The target is a PF14277 domain protein from Eubacteriales.

Target sequence: MTSTTDKLVILFVFDIMEMQLTEDSVLDICCNENNWMLYIDCKEAFSELVDAALISMTPNNSNGRPLYAITNDGSQCLASFYTRIPSHLRDMITDYVRSNRLRVRKQQEYFSDYYKNQDGSYSVILKIFDGNQTILDLKLNVATRQTAKWIFKNWGDKASQVYGSIHELLMD

Starting binder: MDEKEKELKSISVLNIEDVMEEYKSKGYELSTYKAKSEKGKEIEILAAKSGDYYYNFYIDRERNKLVYQQKTEVQ

Co-folded model of the target and the binder:
Amino acid sequence: MTSTTDKLVILFVFDIMEMQLTEDSVLDICCNENNWMLYIDCKEAFSELVDAALISMTPNNSNGRPLYAITNDGSQCLASFYTRIPSHLRDMITDYVRSNRLRVRKQQEYFSDYYKNQDGSYSVILKIFDGNQTILDLKLNVATRQTAKWIFKNWGDKASQVYGSIHELLMD
Amino acid sequence: MDEKEKELKSISVLNIEDVMEEYKSKGYELSTYKAKSEKGKEIEILAAKSGDYYYNFYIDRERNKLVYQQKTEVQ
Repeated sequence: MTSTTDKLVILFVFDIMEMQLTEDSVLDICCNENNWMLYIDCKEAFSELVDAALISMTPNNSNGRPLYAITNDGSQCLASFYTRIPSHLRDMITDYVRSNRLRVRKQQEYFSDYYKNQDGSYSVILKIFDGNQTILDLKLNVATRQTAKWIFKNWGDKASQVYGSIHELLMD
Repeated sequence: MDEKEKELKSISVLNIEDVMEEYKSKGYELSTYKAKSEKGKEIEILAAKSGDYYYNFYIDRERNKLVYQQKTEVQ
């Protein structure tokens, strides 16, 4: 796919999702989940769309995360060049959004990662967002990669309960 | 395409720690280098050497991810 088509696909995703998206969500949607474009090309196209003000970052506080939205110029650009996106691809994107919009919205609420420390232990980073605001930010030290990976993989399923339990305990 | 490359292409995005631990323990030689994309931007590549081949991954350090690119021959 050409660089121009990659940008139009991203704009179409923003337009039809009708919500703010993180760059991570765009990469997951366009690359990891659907393989509509190469990861490197998606990062490049995303950056070029920001530079051209076709998508724009919503300001956040120092502890938040950037969220992006399509601009009026982006919507006009998409409308002018819409048919350059192959029709079968437009159908796939439309079907994806209809099936996945709520899941993507919810998945953007949660973040996890892990990395190895110099001493051989592992750090697991766990976050919950409300829009662009961070409402929970945990760092756990664990001894093994297996433990870190398990926590990392299961954060999405556990996050809401962990948040509620912490609030219950601290307000008790 | 060999079986390892098929597996890597089916998993488009990998956690850096997963690759480092798994491939190092299996005897792969890991190295990194900088290269230029087709558009001239500097990118970072992790190369995992096994036998006659390198398995090359794009490094997204901001997101702690590796993305499989291609297999190349060891000269």

All structures and binding effects here are predictions from modelled interfaces, not measurements.

## Positions 64 and 65

How does mutating the binder's asparagine 64 to lysine and lysine 65 to asparagine rate? Harmful, in the prediction. Asn64 hydrogen-bonds to the target's Asp113 and Tyr114 backbone, whereas lysine offers only a salt bridge to Asp113. Asn65 gains a hydrogen bond to target Tyr39, apparently too little compensation. The starting design remains the reference.

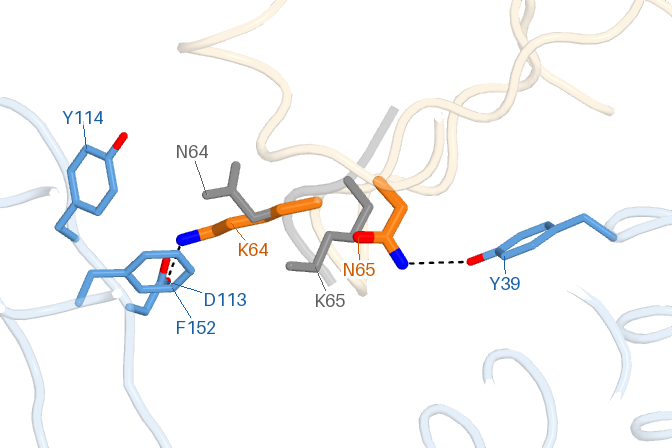
Lys64 and Asn65 near target Tyr39, Asp113 and Tyr114, with old side chains gray, new ones orange and target residues blue. Each close-up shows one of several predicted models, with close polar atoms joined by dashes; the discussion ignores those that don't recur across predictions.

## Positions 38 and 41

Does changing glutamate 38 to lysine and lysine 41 to asparagine help, hurt or do neither? It is predicted to help. The binder's Glu38 had no steady partner, but Lys38 forms a salt bridge with target Asp41. Asn41 turns a glancing contact with target Glu44 into a hydrogen bond. Both suit this acidic helix, so either could be responsible. This mutant becomes the reference.

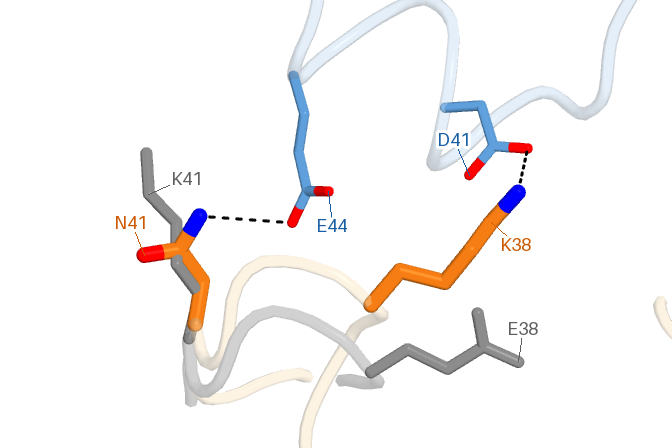
Lys38 and Asn41 with target Asp41 and Glu44.

## Positions 58 and 63

Could tyrosine 58 to aspartate, with arginine 63 to asparagine, weaken the interaction? Yes, predicted binding falls sharply, and the binder has no reliable placement. Tyr58 lay against the target's Tyr39, Ile40 and Lys43, while Arg63 formed salt bridges with its Glu23 and Asp24. Losing the broad ring, the positive charge or both could explain it. The reference stays.

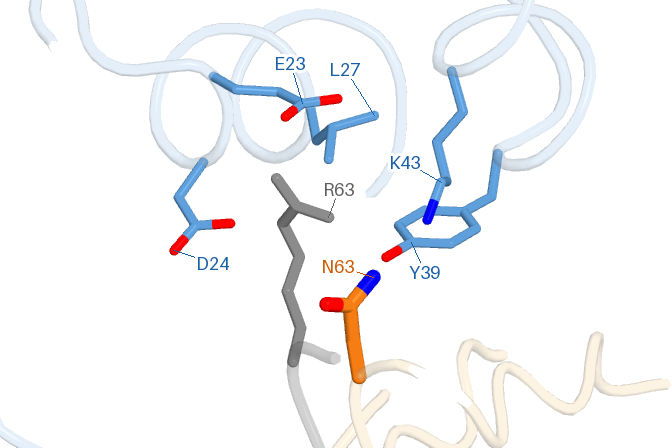
The arginine 63 to asparagine mutation with target Glu23, Asp24 and Leu27.

## Positions 21 and 63

True or false: glutamate 21 to alanine plus arginine 63 to lysine costs binding. False, as predicted binding is about the same. Lysine, also long and positive, keeps the salt bridges to target Glu23 and Asp24. Ala21 gives up a contact with target Arg145 at little apparent cost. Neither mutation is kept.

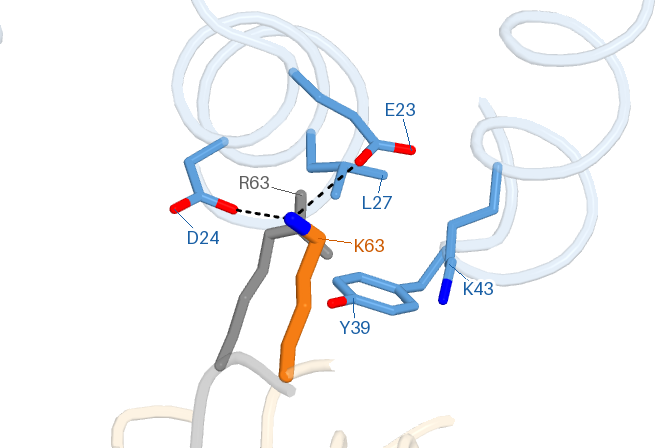
Lys63 with target Glu23, Asp24 and Leu27.

## Positions 13 and 41

After valine 13 to phenylalanine and asparagine 41 to aspartate, how well does the binder bind? Much less well, the prediction says. Val13 rested against target Asn32, but the bulkier phenylalanine finds no lasting contact. The binder's Asp41 puts a negative charge beside target Glu44, where asparagine made a hydrogen bond. The binder shifts, and both mutations are dropped.

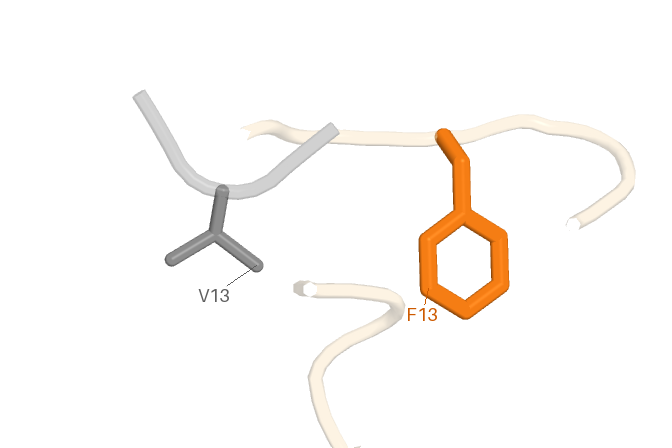
Phe13, with the old binder laid onto the new pose.

## Positions 21 and 38

Is the mutant with glutamate 21 to arginine and lysine 38 to isoleucine worse than the reference? Yes, it is predicted to be. Arg21 leaves target Arg145 and sits near target Lys116, probably an unfavorable meeting of positive charges. Ile38 cannot keep the salt bridge to target Asp41. The reference holds.

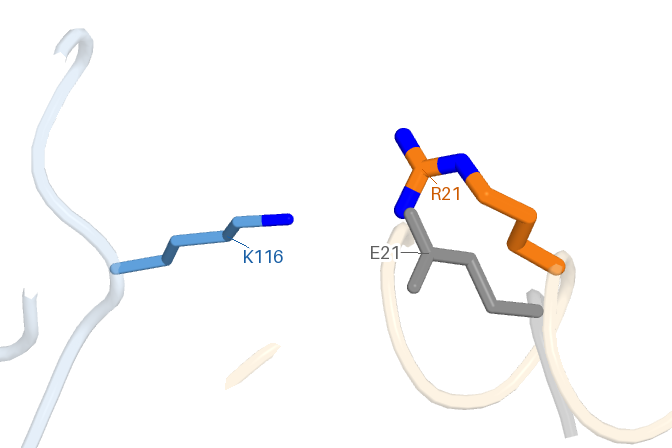
Arg21 near target Lys116, with the old binder laid onto the new pose.

## Positions 17 and 63

How do glutamate 17 to valine and arginine 63 to isoleucine rate? Very harmful to predicted binding. Glu17 only brushed the target, and valine has no steady contact. Ile63 loses the salt bridges to target Glu23 and Asp24 and merely grazes target Tyr39, and the binder shifts. A hydrophobic branch plausibly suits that acidic patch poorly, though valine may share the blame. Neither is kept.

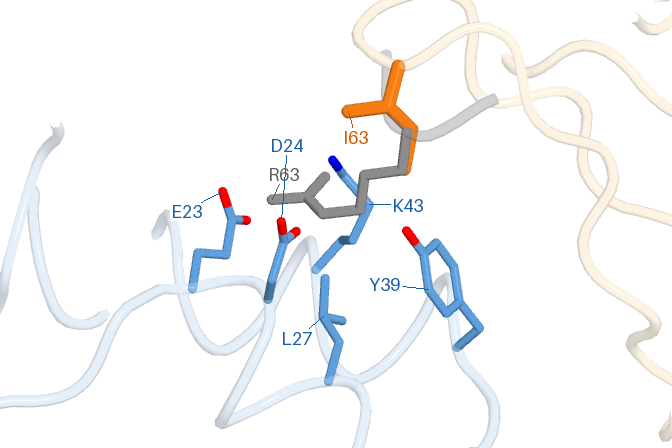
Ile63 with target Glu23, Asp24 and Tyr39.

## Positions 17 and 38

Do glutamate 17 to aspartate and lysine 38 to leucine help or hurt? Neither, in the prediction. The shorter Asp17 settles against target Tyr115 and Lys116 and hydrogen-bonds to the latter's backbone. Leu38 loses the salt bridge to target Asp41. These effects may cancel, or both may be small. The reference is unchanged.

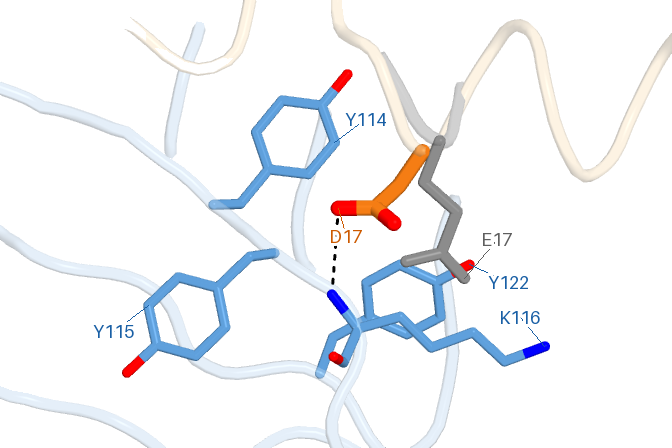
Asp17 with target Tyr115 and Lys116.

## Positions 39 and 67

Could lysine 39 to glutamine, with valine 67 to alanine, weaken the interaction? Unlikely, since predicted binding stays similar. Gln39 trades a salt bridge to target Glu48 and a hydrogen bond to target Ser3 for hydrogen bonds to Glu48 and the Glu44 backbone. Ala67 still reaches target Tyr39, as valine did. Neither mutation carries forward.

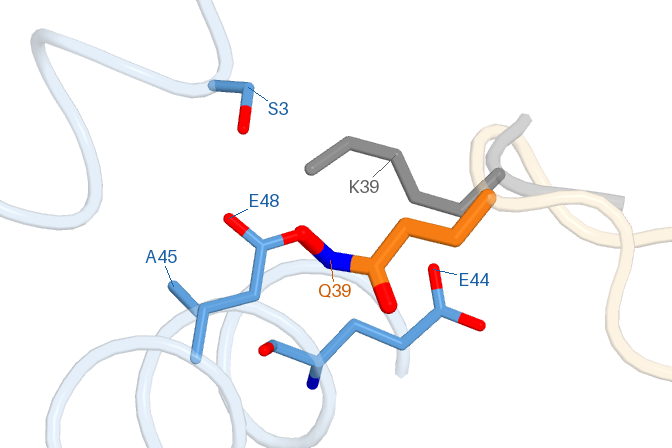
Gln39 with target Ser3, Glu44 and Glu48.

## Positions 39 and 41

True or false: lysine 39 to glutamate plus asparagine 41 to aspartate costs binding. True, and the predicted loss is large. The binder's Glu39 and Asp41 crowd negative charge against the target's Glu44 and Glu48, replacing a salt bridge and hydrogen bonds. Repulsion is the likely cause, consistent with the earlier mutant carrying Asp41. The reference stays.

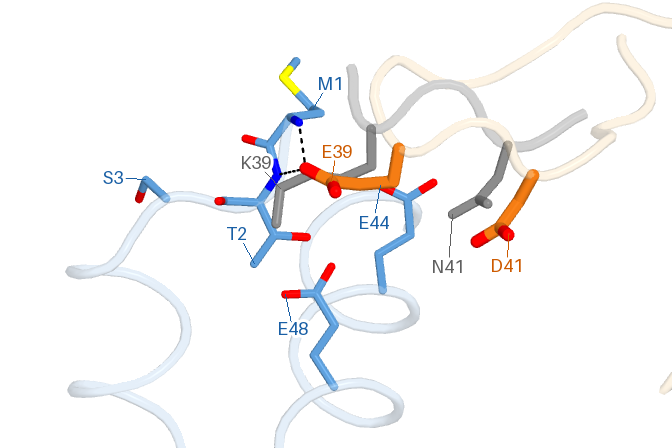
Glu39 and Asp41 near target Glu44 and Glu48.

## Positions 37 and 43

After serine 37 to histidine and isoleucine 43 to tryptophan, how well does the binder bind? Less well, by prediction. His37 swaps serine's hydrogen bond to target Glu44 for one to target Asp41, and both new rings lean on target Ile40. The binder's Tyr58 loses its hydrogen bond to target Lys43, but the contacts do not clearly explain the decline. Both mutations are dropped.

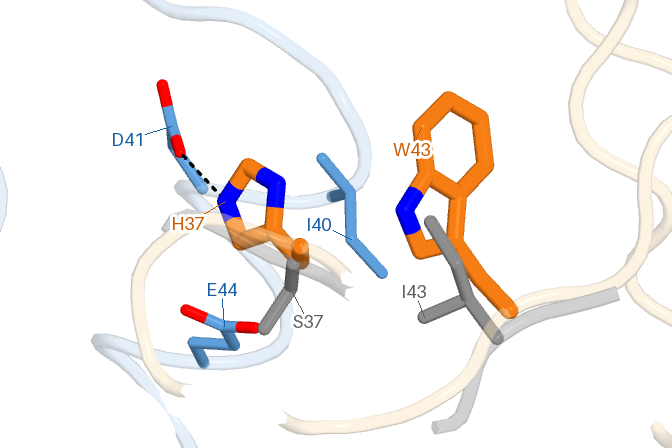
His37 and Trp43 with target Ile40, Asp41 and Glu44.

## Positions 15 and 38

Is the mutant with asparagine 15 to leucine and lysine 38 to tyrosine worse than the reference? Yes, far worse in the prediction. Leu15 stays against target Tyr114 but cannot hydrogen-bond to target Asp113, and the binder's Asn64 lets go of Asp113 too. Tyr38 loses the salt bridge to target Asp41. Which loss matters is unclear, and neither mutation is kept.

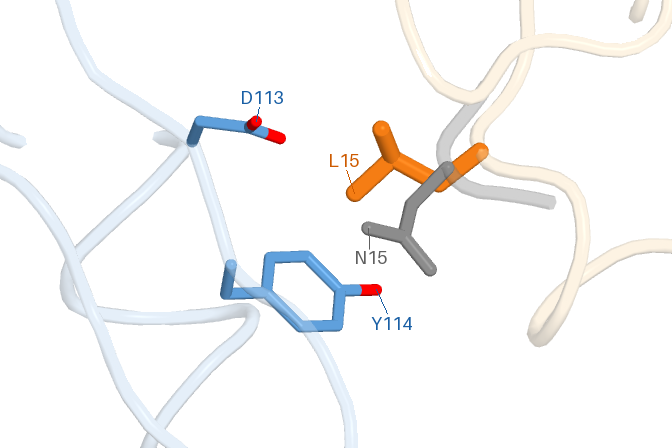
Leu15 with target Asp113 and Tyr114.

## Positions 15 and 67

How do asparagine 15 to proline and valine 67 to glycine rate? Beneficial to predicted binding. Like leucine, proline gives up the hydrogen bond to target Asp113, but it nestles against both Tyr114 and Phe152 and may stiffen the binder's loop. Gly67 only skims target Tyr39. Elsewhere, the binder's Lys9 now engages target Cys31, Asn32 and Asn35. The gain belongs to the pair, and this mutant becomes the reference.

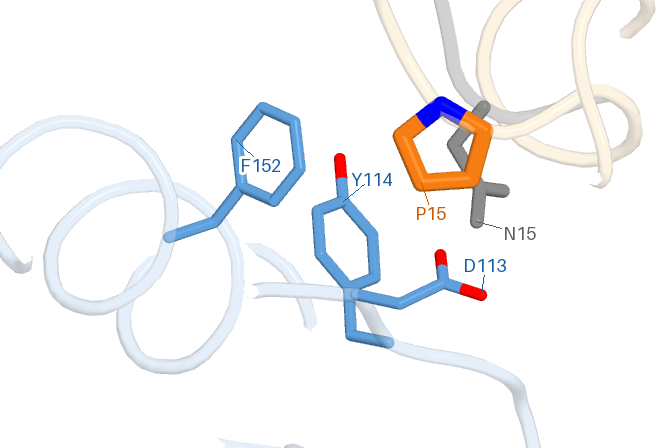
Pro15 with target Asp113, Tyr114 and Phe152.

## Positions 60 and 69

Do aspartate 60 to valine and glutamine 69 to glutamate help or hurt? They hurt badly in the prediction, leaving no trustworthy binding position. Asp60 made a hydrogen bond to target Tyr39 and a salt bridge to target Lys43, neither possible for valine. Gln69 hydrogen-bonded to the target backbone at Tyr39 and Ile40, and glutamate lacks its hydrogen-bond donor. Either change could be responsible. The reference holds.

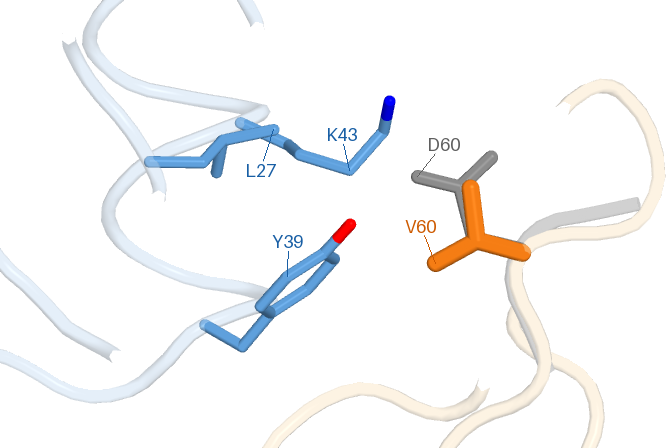
Val60 near target Tyr39 and Lys43, with the mutant laid onto the earlier design's pose.

## Positions 17 and 39

Could glutamate 17 to leucine, with lysine 39 to alanine, weaken the interaction? Unlikely, as predicted binding is similar. Leu17 loses only a faint contact with target Lys116. Ala39 gives up the salt bridge to target Glu48 but hydrogen-bonds to target Glu44 through its backbone, suggesting that the positive charge is optional. Neither is kept.

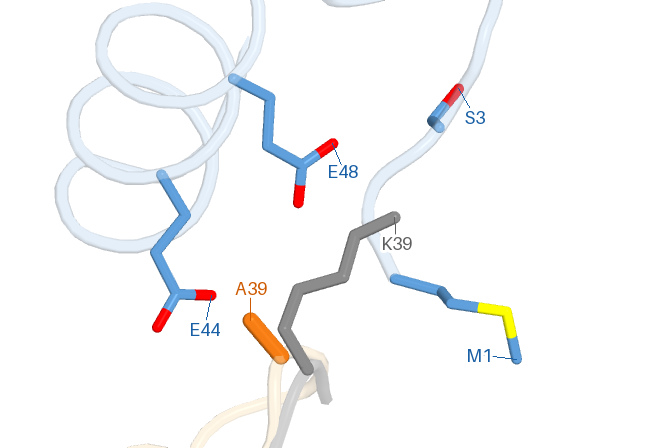
Ala39 with target Glu44 and Glu48.

## Positions 9 and 39

True or false: lysine 9 to glutamine plus lysine 39 to glutamine costs binding. False, predicted binding is retained. Gln9 keeps the hydrogen bond to target Asn35 but loses those to the Cys31 and Asn32 backbone. Gln39 again hydrogen-bonds to target Glu44 and Glu48. Neutral polar groups seem sufficient here, and the reference stays.

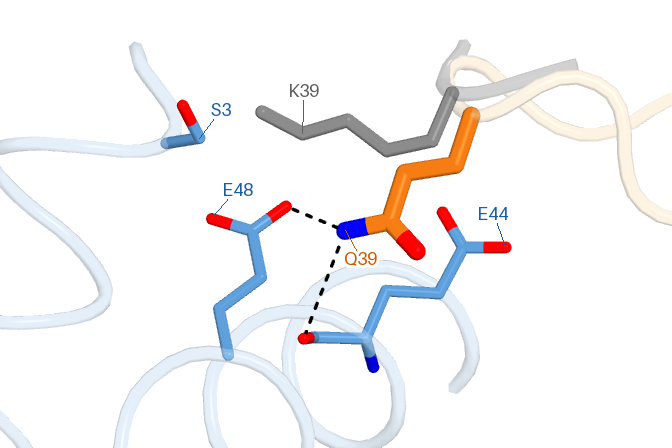
Gln39 with target Ser3, Glu44 and Glu48.

## Positions 63 and 69

After arginine 63 to asparagine and glutamine 69 to leucine, how well does the binder bind? About as well, by prediction. Asn63 loses the salt bridge to target Asp24 but hydrogen-bonds to target Glu23. Leu69 gives up the target backbone hydrogen bonds and only brushes Leu38 and Ile40. Neither is kept, but their tolerance suggests that the earlier collapses owed more to losing the binder's Tyr58 and Asp60, though glutamate at 69 could be harmful itself.

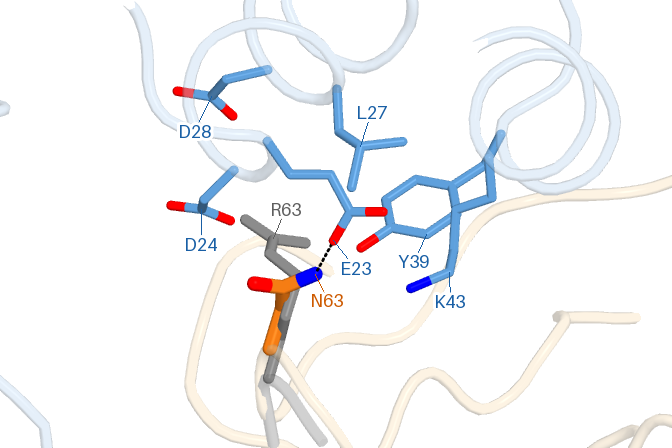
Asn63 with target Glu23 and Asp24.

## What this target wants

The best design carries asparagine 15 to proline, glutamate 38 to lysine, lysine 41 to asparagine and valine 67 to glycine. It is predicted to bind far better than the start, with a confidently modelled interface.

Final binder: MDEKEKELKSISVLPIEDVMEEYKSKGYELSTYKAKSKKGNEIEILAAKSGDYYYNFYIDRERNKLGYQQKTEVQ

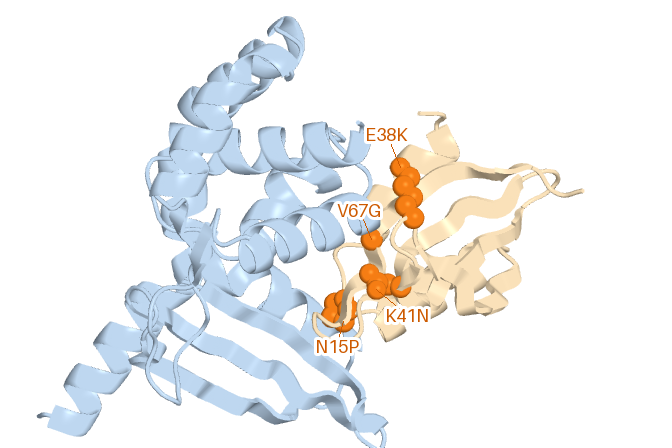
The final complex, with the target pale blue, the binder pale orange and mutated side chains as orange spheres.

The predictions favor keeping the binder's aromatic Tyr58 and acidic Asp60 against target Tyr39 and Lys43 as the likely core. Nearby, binder position 63 does well with a positive or polar side chain facing target Glu23 and Asp24, and poorly in the mutant with isoleucine.

Along the target's Asp41, Glu44 and Glu48, they favor Lys38, Asn41 and a small Ser37, with a positive or neutral residue at binder position 39. Acids at binder positions 39 and 41 are the clearest thing to avoid.

On the other flank, they favor Pro15 against target Tyr114 and Phe152, in company with Gly67, along with Asp18 paired with target Arg145 and Asn64 bonded to target Asp113. Extra bulk at binder positions 13, 37 and 43 and arginine at 21 appear only in mutants predicted to bind worse. Since mutations always came in pairs, each single-position preference remains an inference.